Nanobody variants against human ELP6

The starting design is a 124-residue nanobody with no settled position on its target, human Elongator complex protein 6 (ELP6): the prediction cannot place it with confidence. All structures and outcomes here are computed rather than measured, with each effect taken from a comparison of how the predicted interfaces score.

Target sequence: MFVELNNLLNTTPDRAEQGKLTLLCDAKTDGSFLVHHFLSFYLKANCKVCFVALIQSFSHYSIVGQKLGVSLTMARERGQLVFLEGLKSAVDVVFQAQKEPHPLQFLREANAGNLKPLFEFVREALKPVDSGEARWTYPVLLVDDLSVLLSLGMGAVAVLDFIHYCRATVCWELKGNMVVLVHDSGDAEDEENDILLNGLSHQSHLILRAEGLATGFCRDVHGQLRILWRRPSQPAVHRDQSFTYQYKIQDKSVSFFAKGMSPAVL

Starting nanobody: QVQLVESGGGLVQAGGSLRLSCAASGFTFARYVMAWFRRAPGKEREFVAAISRSGGMTYYTDSVEGRFTISRDHAKNTVSLQMNSLRPEDTAVYYCAADTSFFYMTTPDDYDYWGQGTRVTVSA

Residues are numbered sequentially along each chain, without an antibody numbering scheme. Each design is made from, and compared with, the best one so far, called the parent sequence.

1. Isoleucine in place of Phe102, in the nanobody's CDR3, reduces predicted binding. The change exchanges an aromatic ring for a smaller, branched side chain that is still hydrophobic. Neither version is placed reliably on ELP6, so there are no trustworthy contacts to explain the difference, and the starting design remains the parent sequence.

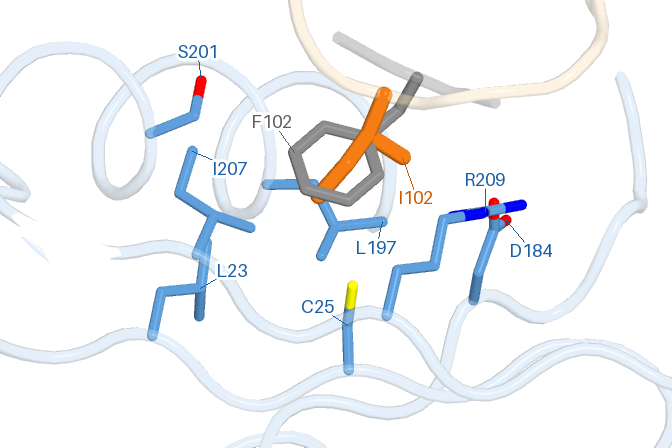
Isoleucine (orange) in place of Phe102 (gray), with target residues in blue, including Leu197, Ile207 and Arg209. Only one of the repeated predictions is pictured each time, with dashes for its possible hydrogen bonds; the text counts only contacts that most of the models share.

2. With asparagine in place of Phe102, the design scores below the parent sequence. A polar amide leaves the pose as uncertain as the hydrocarbon side chains do, and the change is dropped.

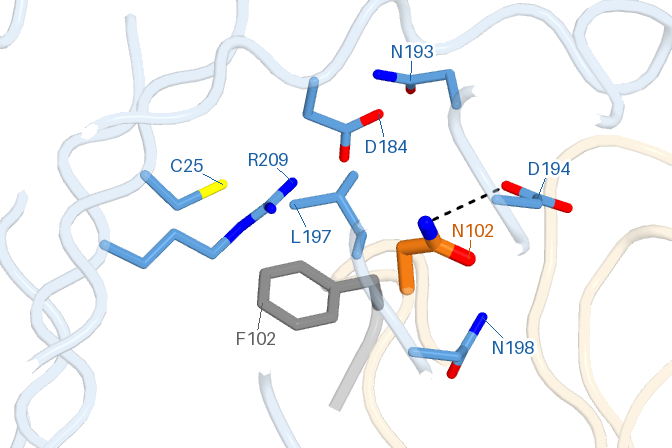
Asparagine in place of Phe102, shown with target residues including Asp194, Leu197 and Asn198.

3. Glycine in place of Phe102 improves predicted binding greatly. The nanobody now takes up a defined position, with the backbone of Gly102 hydrogen-bonded to ELP6 Asn198, a helix residue. Since phenylalanine, isoleucine and asparagine all fail to give a reliable pose, the likely reading is that a side chain here gets in the way, or that the loop needs a bend that comes easily only to glycine. This design becomes the parent sequence.

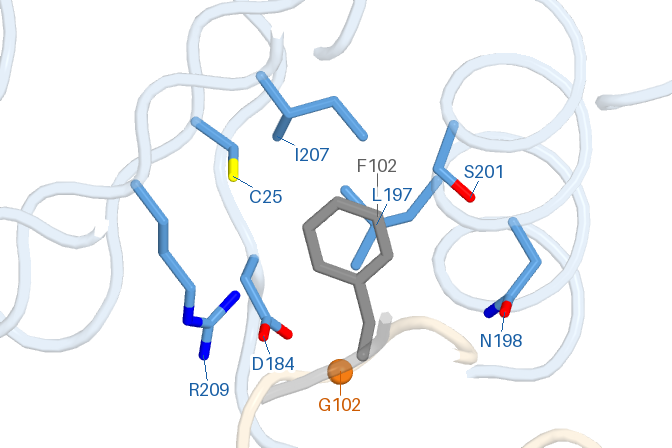
Glycine in place of Phe102, shown with target residues including Leu197, Asn198 and Ser201.

4. Leucine in place of Asp110, further along CDR3, puts the design far below the parent sequence. The aspartate forms a hydrogen bond with Ser242 on a target strand. Leucine is similar in size but cannot make that side-chain bond, which may be why the pose becomes uncertain. Asp110 stays.

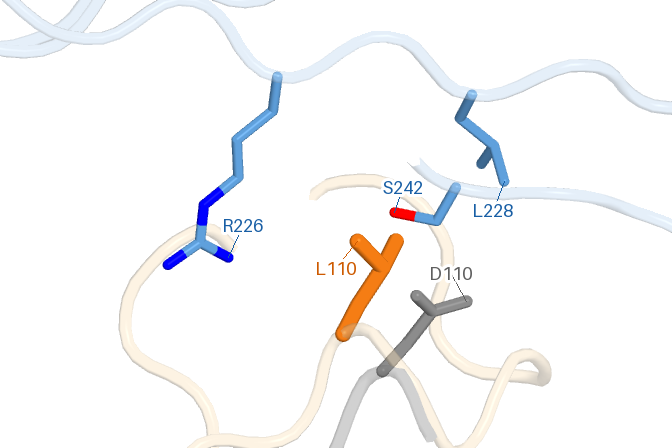
Leucine in place of Asp110, with target residues Arg226, Leu228 and Ser242.

5. With serine in place of Gly55, in CDR2, predicted binding is sharply reduced. The glycine only grazes target Asp194, yet the serine design cannot be docked with confidence. So slight a contact does not explain the loss, though the CDR2 turn may rely on backbone angles that suit glycine. The change is not kept.

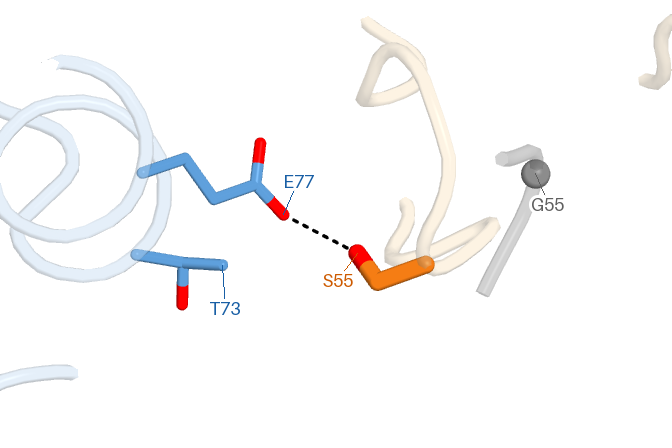
Serine in place of Gly55, with the old binder laid onto the new pose and target residues Thr73 and Glu77 drawn.

6. Lysine in place of Thr106, in CDR3, scores far below the parent sequence. Threonine hydrogen-bonds to both the backbone and the side chain of target Asp240, whereas lysine hardly meets that residue despite its complementary charge. The interface also shifts: the nanobody's Phe103 leaves target Arg209 and gains Leu23 and Cys25, and its Thr107 settles against target Arg239. Binder Tyr59 loses its packing against target Asn198, and binder Ser101 its backbone hydrogen bond with Arg209. A long, flexible cation is apparently no substitute for a short, well-placed hydroxyl, and Thr106 is retained.

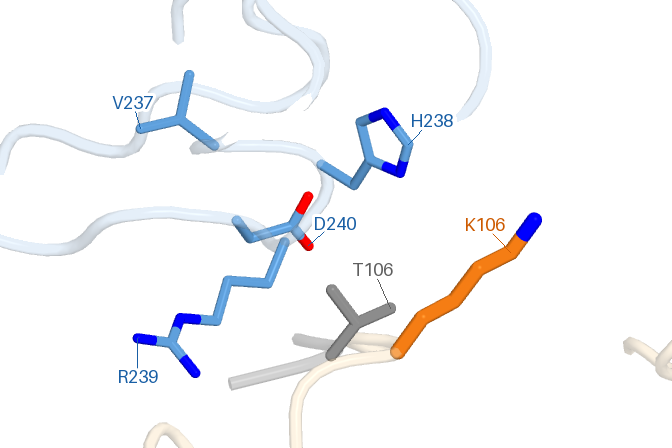
Lysine in place of Thr106, with target residues Val237, His238, Arg239 and Asp240.

7. Tyrosine in place of Phe103, in CDR3, improves predicted binding. Both rings lie against the same target residues: Leu197 and Ser201 on the helix, and Ile207, Arg209 and Leu228 on the strands. This largely hydrophobic patch suits an aromatic ring, and the added hydroxyl may agree with its polar members. No new hydrogen bond appears, however, so the contacts leave the gain unexplained. Tyr103 is carried forward.

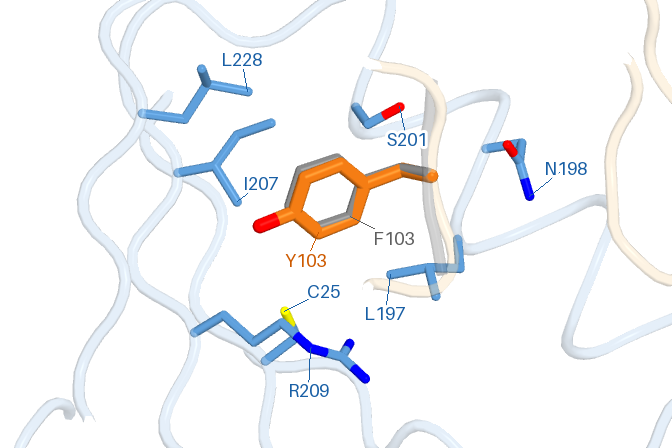
Tyrosine in place of Phe103, shown with target residues including Leu197, Ser201, Ile207, Arg209 and Leu228.

8. Tyrosine in place of Asp99 and methionine in place of Tyr104, both in CDR3, together reduce predicted binding greatly. In the parent sequence, Asp99 forms a salt bridge with target Arg226, while Tyr104 hydrogen-bonds to target His202 and meets Arg230 through packing and a backbone hydrogen bond. The changes remove the negative charge from one site and the phenol ring from the other, and no reliable pose remains. Either could be responsible, and neither is kept.

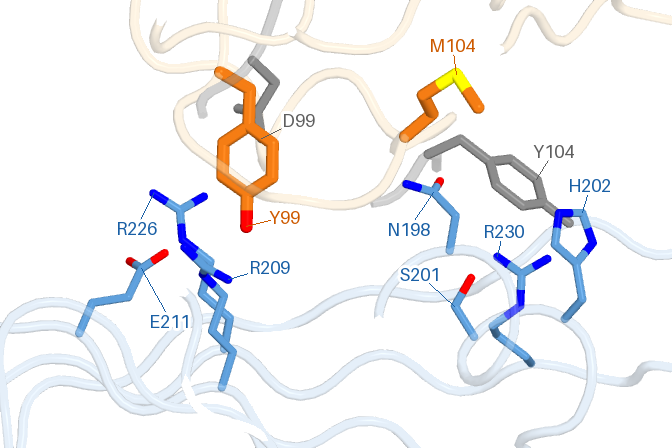
Tyrosine in place of Asp99 and methionine in place of Tyr104, shown with target residues including His202, Arg226 and Arg230.

9. A design with arginine in place of Ser54, histidine in place of Met57 and glutamine in place of Asp99 scores far below the parent sequence. In CDR2, Ser54 sits against target Glu191 and Asp194, with backbone and side-chain hydrogen bonds to the latter, and Met57 rests on target Ile195 and Asn198. Arginine may be too large for the serine's niche, acidic though it is, and neutral glutamine cannot keep the salt bridge to target Arg226. The new pose is uncertain and the effects cannot be separated, so the parent sequence stands.

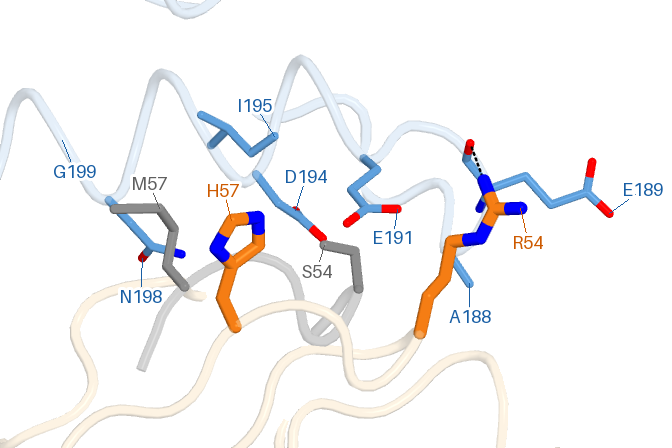
Arginine in place of Ser54 and histidine in place of Met57, shown with target residues including Glu191, Asp194, Ile195 and Asn198.

10. With isoleucine in place of Ser54, tryptophan in place of Met57 and asparagine in place of Thr106, predicted binding is heavily reduced. The nanobody again has no dependable placement. Isoleucine removes the hydroxyl that bonds to target Asp194, tryptophan adds bulk where methionine meets the helix, and asparagine alters the group that bonds to target Asp240. Any of these could contribute, and all are set aside.

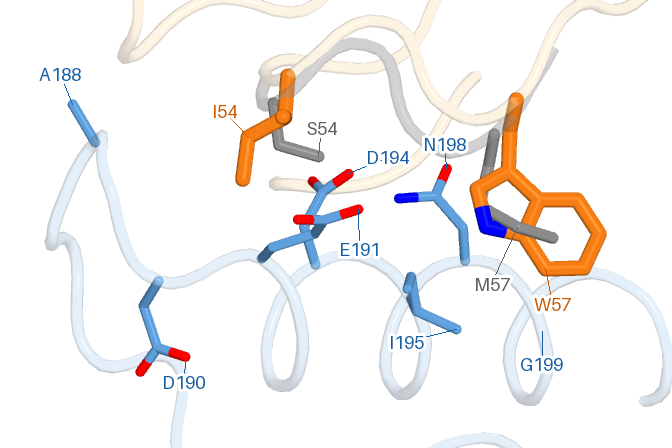
Isoleucine in place of Ser54 and tryptophan in place of Met57, shown with target residues including Glu191, Asp194, Ile195 and Asn198.

11. A design with arginine in place of Ala30, tyrosine in place of Met57 and serine in place of Thr107 scores above the parent sequence. In CDR1, Arg30 lies against target Ala188, which alanine only brushes. Tyr57 keeps the contact with target Asn198 and trades Ile195 for Gly199. Ser107 gives up threonine's hydrogen bond to the backbone of target Asp240 and only skims that loop, but the loop's Arg239 gains packing from binder Pro108 and a backbone hydrogen bond with framework Arg45. The benefit may come from this wider spread of contacts, though no single change can be credited. All three enter the parent sequence.

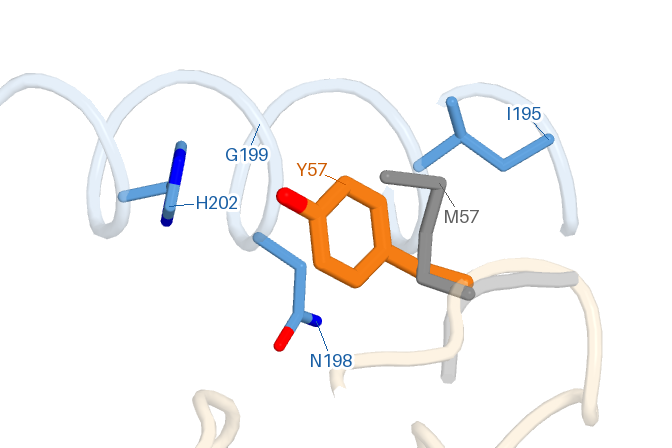
Tyrosine in place of Met57, with target residues Ile195, Asn198, Gly199 and His202.

12. Tyrosine in place of Ser52, arginine in place of Ser107 and tyrosine in place of Asp110 together reduce predicted binding by a large margin. In the parent sequence, Ser52 hydrogen-bonds to target Asp194 and Asp110 to target Ser242, while Ser107 makes only glancing contact. Each change puts a large side chain where a short polar one sits, and the pose becomes unreliable. Crowding and lost hydrogen bonds are both plausible causes, and none of the changes is kept.

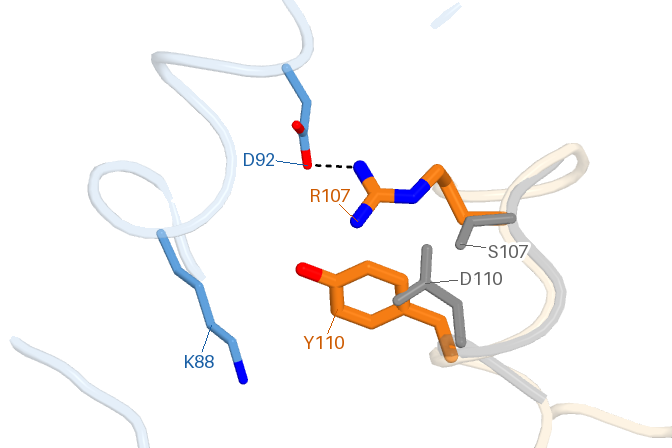
Tyrosine in place of Asp110 and arginine in place of Ser107, with the old binder laid onto the new pose and target residues Lys88 and Asp92 drawn.

13. With alanine in place of Arg30, threonine in place of Ser101 and threonine in place of Ser107, the design scores far below the parent sequence. Its position on ELP6 is no longer well defined. Ser101 makes a backbone hydrogen bond with target Arg209, and a branched side chain might disturb that close approach. Ala30 and Thr107 both occur in earlier, well-placed designs, which casts suspicion on Thr101, but those designs lack Tyr57, and losing Arg30's packing against target Ala188 may also matter. The parent sequence is retained.

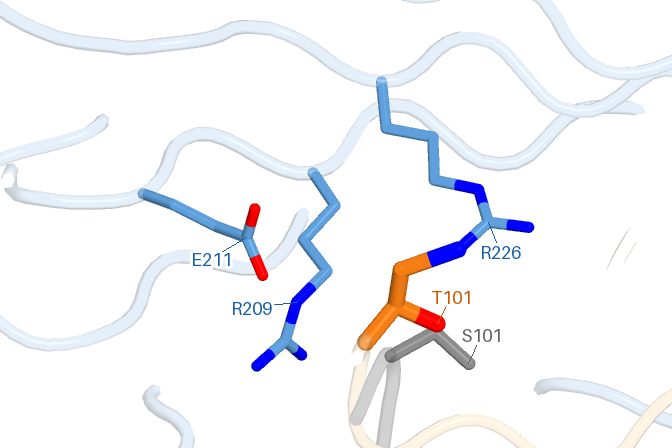
Threonine in place of Ser101, with target residues Arg209, Glu211 and Arg226.

14. Asparagine in place of Ser54, paired with threonine in place of Ser107, greatly reduces predicted binding. Ser54 fits closely against target Glu191 and Asp194, Ser107 lies lightly by Arg239 and Asp240, and with both replaced the prediction finds no convincing pose. Every design that replaces Ser54 fares badly, suggesting that the site needs a small hydroxyl side chain. That change is never made alone, however, and Thr107 is shared with design 13. Both serines stay.

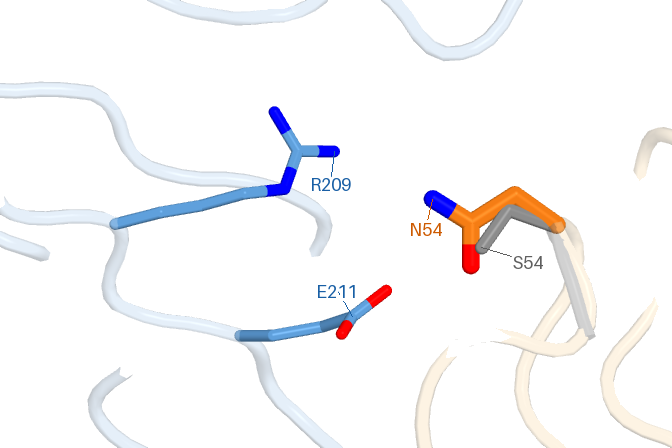
Asparagine in place of Ser54, with the old binder laid onto the new pose and target residues Arg209 and Glu211 drawn.

15. Serine in place of Tyr57 improves predicted binding slightly. The tyrosine rests against target Asn198 and Gly199, whereas serine makes only faint contact with Ile195 and Asn198. Less packing does not account for a gain, but it suggests that a large side chain is dispensable here. Ser57 is kept.

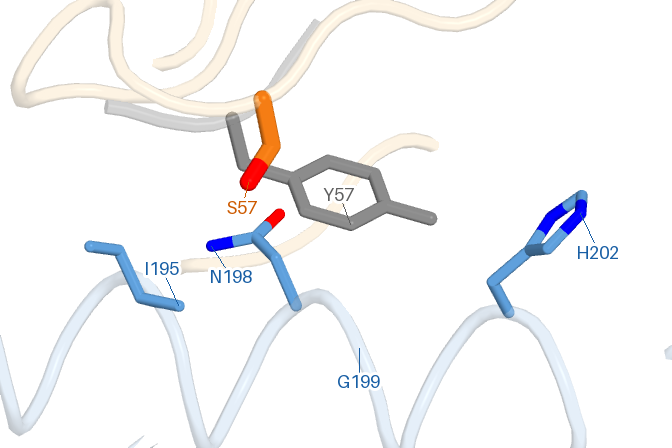
Serine in place of Tyr57, with target residues Ile195, Asn198, Gly199 and His202.

Design 15 is the best overall, scoring far above the start and having a confidently predicted interface. It differs from the starting nanobody by Arg30, Ser57, Gly102, Tyr103 and Ser107.

Final sequence: QVQLVESGGGLVQAGGSLRLSCAASGFTFRRYVMAWFRRAPGKEREFVAAISRSGGSTYYTDSVEGRFTISRDHAKNTVSLQMNSLRPEDTAVYYCAADTSGYYMTSPDDYDYWGQGTRVTVSA

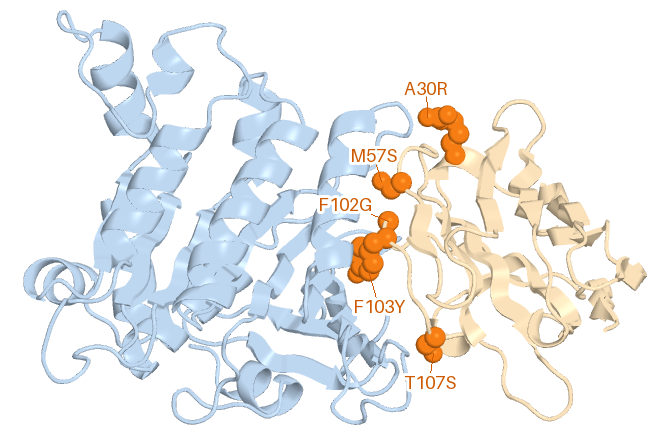
The whole final complex, with ELP6 in pale blue, the nanobody in pale orange and the side chains that differ from the start as orange spheres.

Against this face of ELP6, the predictions favor a binder whose CDR3 carries most of the interface. Glycine at binder position 102 gives the largest gain, with its backbone bonded to target Asn198. Next to it, an aromatic ring at 103, preferably tyrosine, covers the target patch around Leu197, Ile207 and Leu228. Binder Tyr104 engages target His202 and Arg230, and binder Met105 adds packing against Leu228. Short polar side chains flank this core: the nanobody's Asp99 pairs with target Arg226, its Ser101 bonds with Arg209 and Arg226, its Thr106 with Asp240, and its Asp110 with Ser242.

In CDR2, the predictions favor glycine at 55 and serines at 52 and 54, both bonded to target Asp194. The final model also has binder Arg53 in salt bridges with target Asp184 and Asp194, and binder Tyr59 against Asn198 and His202, though neither is varied here. Position 57 can be small, and Arg30 in CDR1 reaches the backbone of target Ala188. The preferences at 30, 52, 54, 99, 101, 104 and 107 rest on combined changes and are less certain. The predictions argue against adding side chains at 55 or 102, and against exchanging the short hydrogen-bonding residues for bulky or hydrophobic ones, even when a new charge looks complementary to the target.